Client: The target is a DUF4219 domain-containing protein from Heracleum sosnowskyi: MGQKDYGVKVPVLDKDNYFHWKVKMRLHLMSMDEGYVDCIDHGPHIPMKPNTSIAQAPAGTPGSIPKLSSEWTPEDIIAIHKDKKTMNILFNGLDSNMFGNVIDCSTTKEVWDTVQTLCERTEQVRETKI

The starting binder is an antibody Fv: VH: EVQLVESGGGLVQPGGSLRLSCAASGFTIDDASMSWVRQAPGKGLEWVSVIFNFGIIYYADSVKGRFTISRHNSKNTLYLQMNSLRAEDTAVYYCARPAPFKSVWGQGTTVTVSS VL: DIVMTQSPSFLSASVGDRVTITCRASQGIGDNLAWYQQKPGKAPKLLIYAASSLSSGVPSRFSGSGSGTEFTLTISSLQPEDFATYYCQQNYNPESRTFGQGTKLEIK

Backbone model:
Amino acid sequence: MGQKDYGVKVPVLDKDNYFHWKVKMRLHLMSMDEGYVDCIDHGPHIPMKPNTSIAQAPAGTPGSIPKLSSEWTPEDIIAIHKDKKTMNILFNGLDSNMFGNVIDCSTTKEVWDTVQTLCERTEQVRETKI
Amino acid sequence: EVQLVESGGGLVQPGGSLRLSCAASGFTIDDASMSWVRQAPGKGLEWVSVIFNFGIIYYADSVKGRFTISRHNSKNTLYLQMNSLRAEDTAVYYCARPAPFKSVWGQGTTVTVSS
Amino acid sequence: DIVMTQSPSFLSASVGDRVTITCRASQGIGDNLAWYQQKPGKAPKLLIYAASSLSSGVPSRFSGSGSGTEFTLTISSLQPEDFATYYCQQNYNPESRTFGQGTKLEIK
């Protein structure tokens, strides 16, 4: 009894467990916060503000535009930082080889999609060798 | 469309300084890992520096202590400050987003270090 | 630093030929290897990442293989636009992302 689990451990990707890992990792993120799952499904949160220039703008200009970083509220900062937190959670579930292939990704969605591409590439190769 | 445009190259004397700029469009530079890669005339590619989206920075040994990578979020621009320039720093300098399945490179800016 | 060694340094071939370029790492790097194509006066273009995955928009005549220390870029049937210089790069060590010395592919 030397180890005490105060939280759910991050699911660890192995070369033989991708299909189980993706489900377990998604459930892990869901159990923490719905905003983490949004990062892998839809990409990072983008804080928005009303477009106060719409009266002078070309037709089709959106009524809502991204905030400047100087305009972020504490709530916006928390939401933006969920992507970096989710990315760190994913990184801690990867082996060294996969980490090297995704360390340069800009968003959690890019990490998630790249892991899927590389793991499904390997599964297809295994299935066709016989 | 994602695009990178380098500027700030030129002729400089040994020991001089130069600041390169890389203007990004189509993505937010603060959210991306960014690299500088150089190519001396008639030579191969040489990695120079990386700044990760999580803020950690690394340099090639040949430029450590002389070059500084940075970015300016409100200008969406990556910089390379080059000090104590040497003749062997003469190269075309590229900025790049080294994403694993879709990388983006600028067209390069030429730095010539000559007395 | 992880030294990346390409062979051959120069290769002369005809349109339609099958071409193989090799890259050897001085230590094991898993599949953390990319292949780039560079035409004269142009920026490099990513062809292959993770040793064998095609980058978006790259023709299927390009393929990559290998892991550990030995890697291969193959062009199954050369096209006129494939005459260029090719570089491998390891991204196993985030502190030093070394390139191979390049392989220039010329028209015979």

Where do they meet?

Consultant: The structures here are computed, so every effect on binding is a prediction, not a measurement. H: and L: mark the binder's heavy and light chains, target residues have no prefix, and numbering is sequential along each chain.

The site is a loop, Ile103 to Ser106, flanked by helices. The heavy chain reaches Lys84, the loop and Thr114. The light chain meets Asn97, Gly100, Asn101, Leu118 and Arg121, as well as Ile103 and Asp104. Each mutant is compared with its parent, the best design so far.

Client: Is H:Asp31His with L:Asn32Tyr predicted to strengthen or weaken binding?

Consultant: Predicted to weaken it greatly. In the parent, H:Asp31 makes a backbone hydrogen bond to Ser106, while L:Asn32 bonds to Asn97 and Asn101 and rests against Gly100. The mutant has no reliable pose. Tyrosine may be too bulky for that polar niche, though either edit could be responsible.

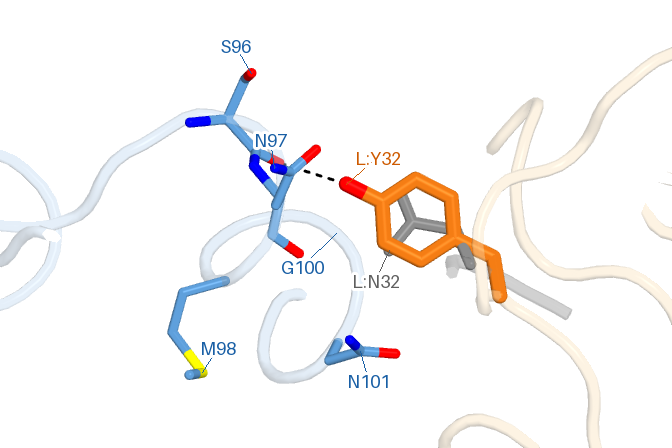
L:Asn32Tyr near target Asn97, Gly100 and Asn101, with the old side chain gray, the new one orange and target residues blue. Here and below, any dashes link polar atoms that lie close in one sampled model; a bond that most other predictions lack is treated as absent in the text.

Client: Should H:Ser33Glu with H:Phe101Glu keep, gain or lose binding?

Consultant: Likely to keep it, but in a different pose. Position 33 leaves Asp104 to touch Leu68 and hydrogen-bond to Ser69, and position 101 leaves Thr114 without finding a steady partner. The result therefore says little about glutamate at the original site. The parent stays.

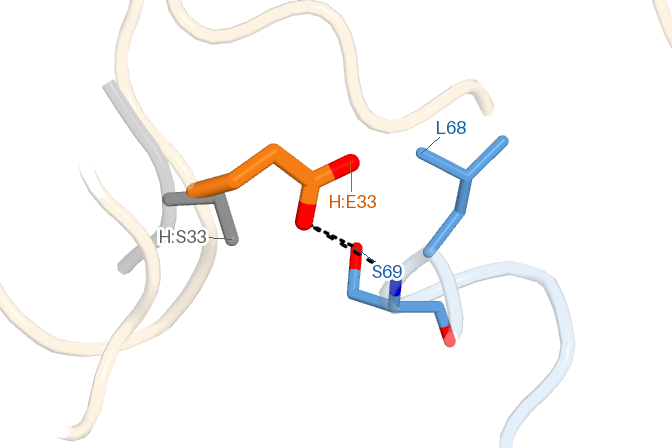
H:Ser33Glu with target Leu68 and Ser69, the old binder overlaid on the new pose.

Client: Label H:Ala32Ile with H:Phe101Leu as a predicted gain, loss or neutral.

Consultant: Neutral. Isoleucine presses against Ser106, which alanine only grazes, and leucine keeps the Thr114 contact while adding Asp113. However, H:Asn53 loses its bond to the Cys105 backbone and H:Pro100 leaves Thr114. These changes may cancel, and neither edit is kept.

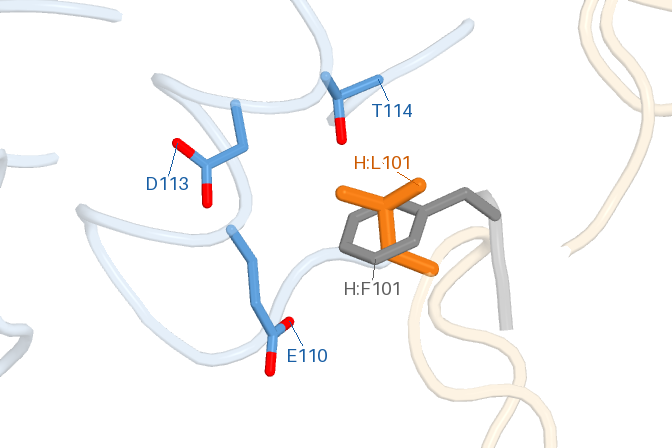
H:Phe101Leu with target Glu110, Asp113 and Thr114, the old binder overlaid on the new pose.

Client: Identify the impact of H:Asn53Phe with L:Asp31Gly.

Consultant: Predicted binding strength decreases. Phenylalanine trades hydrogen bonds with Lys84, Cys105 and Ser106 for packing against Lys84 and Met87. Glycine retains the backbone bond to Asn97 but loses the side-chain bonds to Asn97 and Asn101 and the salt bridge to Arg121. The new packing may not repay so much polar contact.

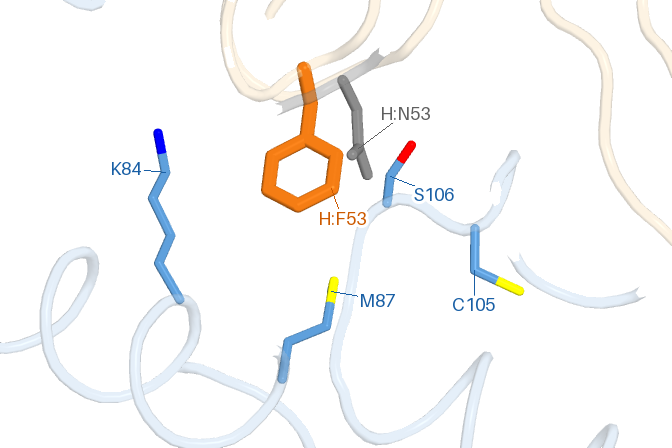
H:Asn53Phe with target Lys84, Met87, Cys105 and Ser106.

Client: Tell me whether H:Phe52Trp with L:Tyr49Arg affects binding.

Consultant: It seems to: modelled binding weakens. Tryptophan lies against Ile103 as phenylalanine does, and framework position 49 only brushes the target with either side chain. L:Ser53 loses its hydrogen bond to Arg121. A new positive charge near that arginine could be unfavorable, but the larger ring may also contribute.

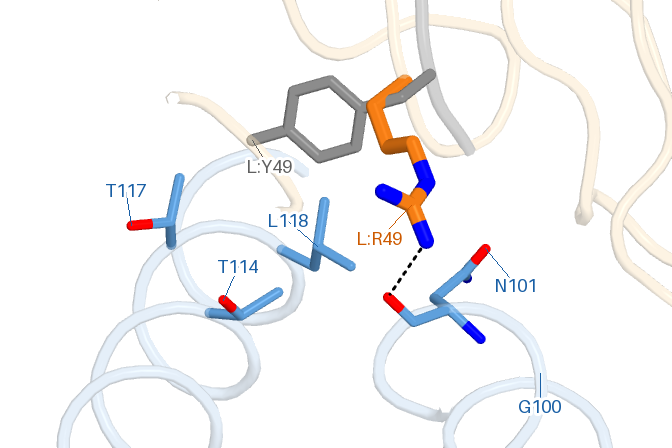
L:Tyr49Arg with target Gly100, Asn101, Thr114 and Leu118.

Client: Is H:Asn53Leu with L:Asp31Thr predicted to strengthen or weaken binding?

Consultant: Predicted to strengthen it, so this becomes the parent. Leucine gives up asparagine's hydrogen bonds to settle against Met87, and neighboring H:Phe54 moves from Ile103 onto Met87 and Phe91, forming a hydrophobic cluster. Threonine loses the Arg121 salt bridge but, unlike glycine, preserves the bonds to both Asn97 and Asn101. The combination of nonpolar packing and retained hydrogen bonds plausibly explains the gain.

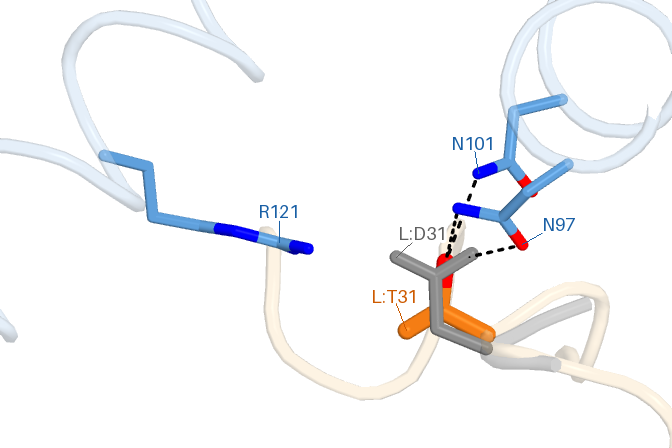
L:Asp31Thr with target Asn97, Asn101 and Arg121.

Client: Is H:Phe101Met with L:Arg97Ser expected to keep, gain or lose binding?

Consultant: Likely to lose it heavily, with no dependable pose. In this parent, H:Phe101 rests on Glu110 and L:Arg97 forms a salt bridge with Asp104. Since position 101 has already accepted leucine, I suspect the missing bridge, which short, uncharged serine cannot replace.

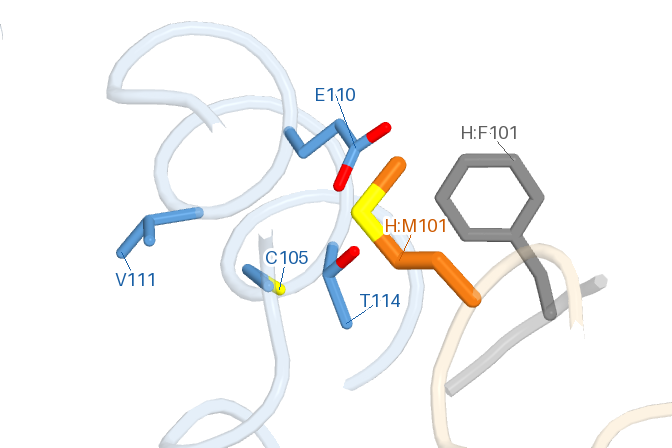
H:Phe101Met with target Cys105, Glu110 and Thr114, the mutant overlaid on the parent's pose.

Client: How would you label H:Phe52Lys with L:Arg97Tyr?

Consultant: A large predicted loss. Lysine abandons Ile103 to form a salt bridge with Asp104, while tyrosine replaces arginine's bridge with a hydrogen bond and packing. H:Phe54 also comes off Met87 and Phe91. Supplying the charge from another position apparently fails to make up for the disrupted hydrophobic contacts.

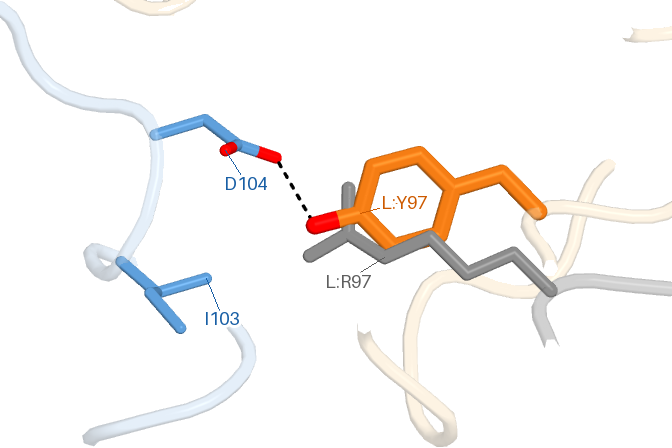
L:Arg97Tyr with target Ile103 and Asp104.

Client: What is the impact of H:Phe52Tyr with H:Ala99Asn?

Consultant: Predicted binding strength increases, and both edits carry forward in the new parent. Tyrosine keeps a ring against Ile103. Where alanine just skims Asp104, asparagine's amide hydrogen-bonds to Ser106 and Glu110. H:Lys102 gains a salt bridge to Glu110 and L:Asn91 a bond to the Gly100 backbone, though H:Pro100 leaves Cys105 and Thr114. The added polar contacts are a plausible cause, but neither edit is tested alone.

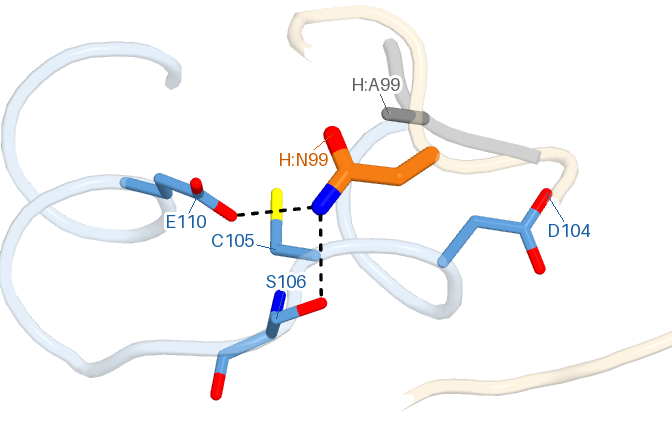
H:Ala99Asn with target Asp104, Cys105, Ser106 and Glu110.

Client: Does H:Asp30Ser with L:Ser53Phe affect binding?

Consultant: It seems to: predicted binding weakens. Heavy position 30 gives up only a faint touch on Lys84. Phenylalanine covers Leu118 and Arg121 but removes serine's hydrogen bond to Arg121, and the L:Ala50 backbone loses its bond there too. That arginine may be better served by hydrogen bonds than by a ring.

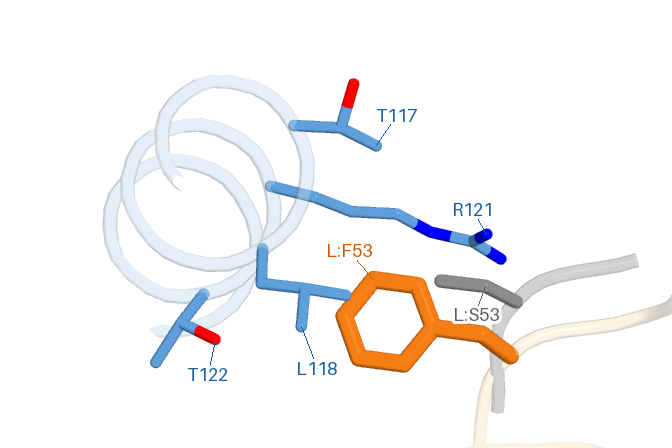
L:Ser53Phe with target Thr117, Leu118 and Arg121.

Client: Is H:Phe101Arg with L:Ser52Asp predicted to strengthen or weaken binding?

Consultant: Neither; predicted binding stays about the same. Arginine keeps contact with Glu110, adds Asp113 and hydrogen-bonds to Thr114. Aspartate turns serine's hydrogen bond with Arg121 into a salt bridge, but L:Ala50 loses its backbone bond to that residue. The complementary charges bring no evident net benefit, so the parent stays.

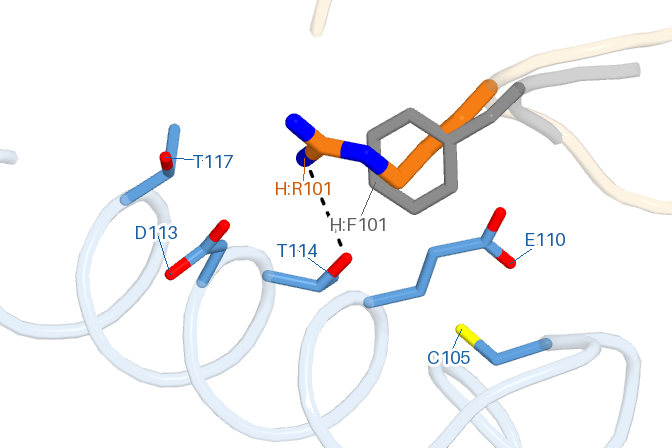
H:Phe101Arg with target Glu110, Asp113 and Thr114.

Client: Should H:Tyr52His with L:Pro94Ser keep, gain or lose binding?

Consultant: Likely to keep it. Histidine still lies against Ile103, and serine sits closer to that residue than proline does. H:Ser33 gains a hydrogen bond to Asp104, while H:Leu53 leaves Ser106. A smaller ring seems adequate here, but neither edit is adopted.

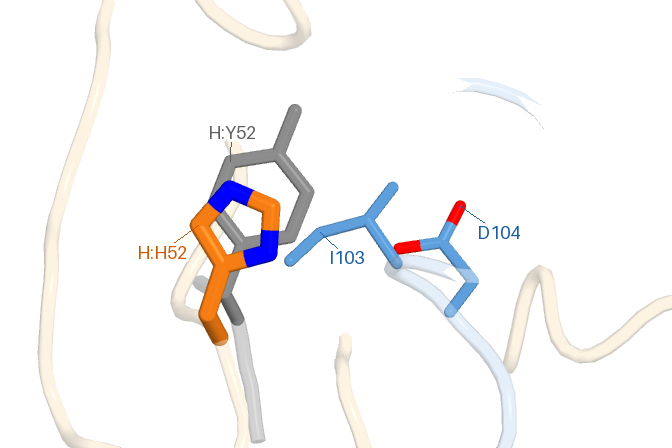
H:Tyr52His with target Ile103 and Asp104.

Client: Label L:Ala50Lys with L:Asn91Pro as gain, loss or neutral.

Consultant: Loss, and a large one in the prediction. Lysine still touches Asn101 and Leu118, but the backbone bond to Arg121 disappears, as does the bond from L:Ser52. Proline has no hydrogen-bond donor and loses asparagine's link to the Gly100 backbone. Both edits plausibly disturb the light chain's polar network.

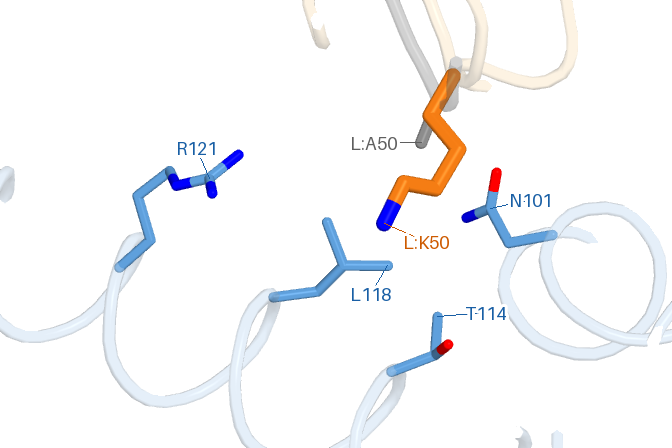
L:Ala50Lys with target Asn101, Leu118 and Arg121.

Client: Identify the impact of H:Phe101Tyr with L:Arg97Asp.

Consultant: Predicted binding strength falls sharply, and no trustworthy pose emerges. Tyrosine adds only a hydroxyl to the ring that rests on Glu110 and Thr114. Aspartate replaces Asp104's positive partner with a like charge, making it the likelier cause.

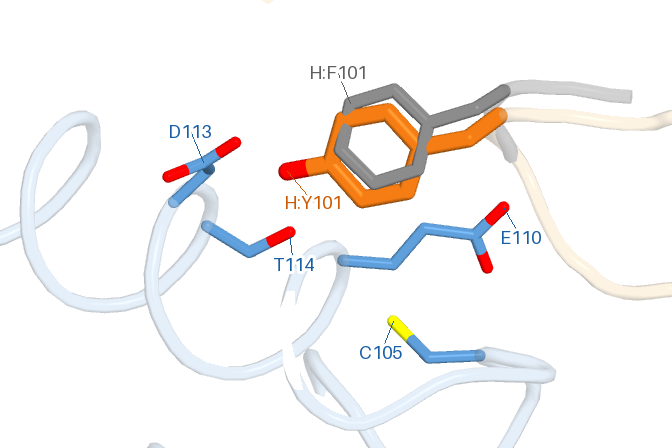
H:Phe101Tyr with target Glu110, Asp113 and Thr114, the mutant overlaid on the parent's pose.

Client: Tell me whether H:Phe101Tyr with L:Asn91Asp affects binding.

Consultant: It seems to: modelled binding weakens greatly. Tyrosine swaps packing on Glu110 and Thr114 for a hydrogen bond to Thr114. Aspartate loses the Gly100 bond and puts negative charge beside Asp104, while L:Asn32 and L:Ala50 lose contacts with Asn101. Repulsion is a reasonable explanation, although tyrosine appears in both this mutant and the previous one and cannot be cleared.

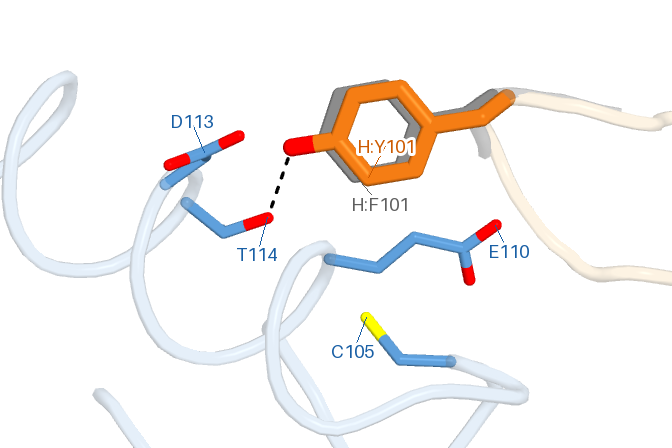
H:Phe101Tyr with target Cys105, Glu110, Asp113 and Thr114.

Client: Is H:Ser33Arg with H:Asn99Tyr predicted to strengthen or weaken binding?

Consultant: Predicted to weaken it greatly. Arginine forms a salt bridge with Asp104, which serine hardly reaches, and a backbone bond to Ser106. Tyrosine rests on Cys105 but forfeits asparagine's bonds to Ser106 and Glu110. The H:Lys102 bridge and the contact of H:Phe54 with Met87 also go. The bulkier pair may displace more than the new bridge is worth.

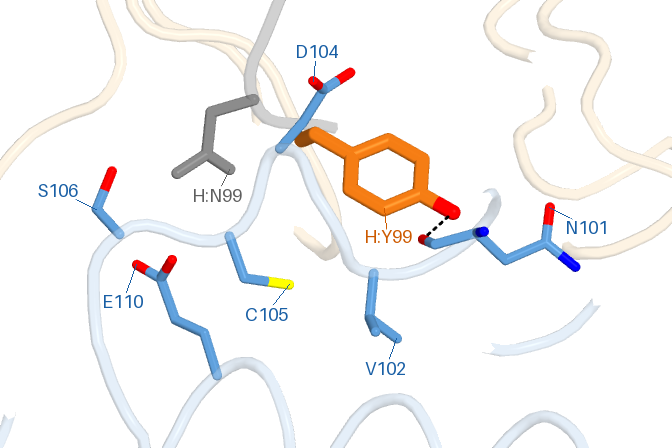
H:Asn99Tyr with target Asp104, Cys105, Ser106 and Glu110.

Client: Which design comes out best overall?

Consultant: The one carrying H:Phe52Tyr, H:Asn53Leu, H:Ala99Asn and L:Asp31Thr. It is predicted to bind better than the starting design, with moderate confidence in the modelled interface.

Its sequence is: VH: EVQLVESGGGLVQPGGSLRLSCAASGFTIDDASMSWVRQAPGKGLEWVSVIYLFGIIYYADSVKGRFTISRHNSKNTLYLQMNSLRAEDTAVYYCARPNPFKSVWGQGTTVTVSS VL: DIVMTQSPSFLSASVGDRVTITCRASQGIGTNLAWYQQKPGKAPKLLIYAASSLSSGVPSRFSGSGSGTEFTLTISSLQPEDFATYYCQQNYNPESRTFGQGTKLEIK

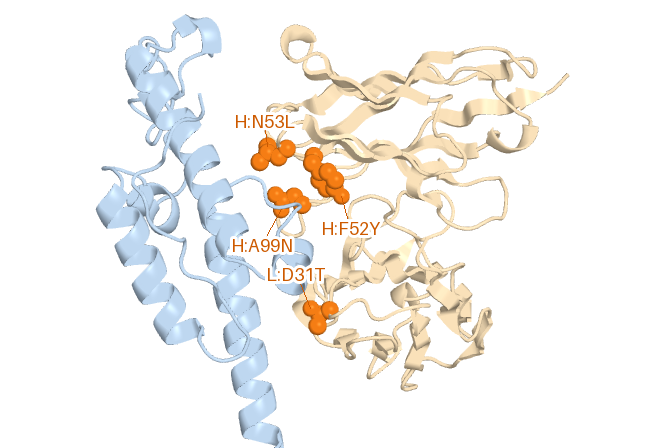
The whole final complex, with the target pale blue, the binder pale orange and side chains that differ from the start as orange spheres.

Client: What does this target want from a binder?

Consultant: Since the edits come in pairs, single-position preferences are inferences. The predictions favor hydrophobic H:Leu53 and H:Phe54 over the Met87 and Phe91 patch, and a ring no larger than tyrosine at heavy position 52 against Ile103. They favor L:Arg97 opposite Asp104, as every mutant replacing it fares far worse, and H:Asn99 and H:Lys102 as polar partners for Glu110, with the asparagine also reaching Ser106.

Around Asn97, Gly100 and Asn101, they favor compact, neutral hydrogen bonders: L:Thr31, L:Asn32 and L:Asn91. Arg121 appears well served by L:Ser52, L:Ser53 and the L:Ala50 backbone. Heavy position 101 is more permissive, accepting leucine or arginine.

The predictions argue against negative charge beside Asp104, positive charge near Arg121, and bulky rings in place of the small hydrogen bonders at heavy position 99 or light positions 32 and 53.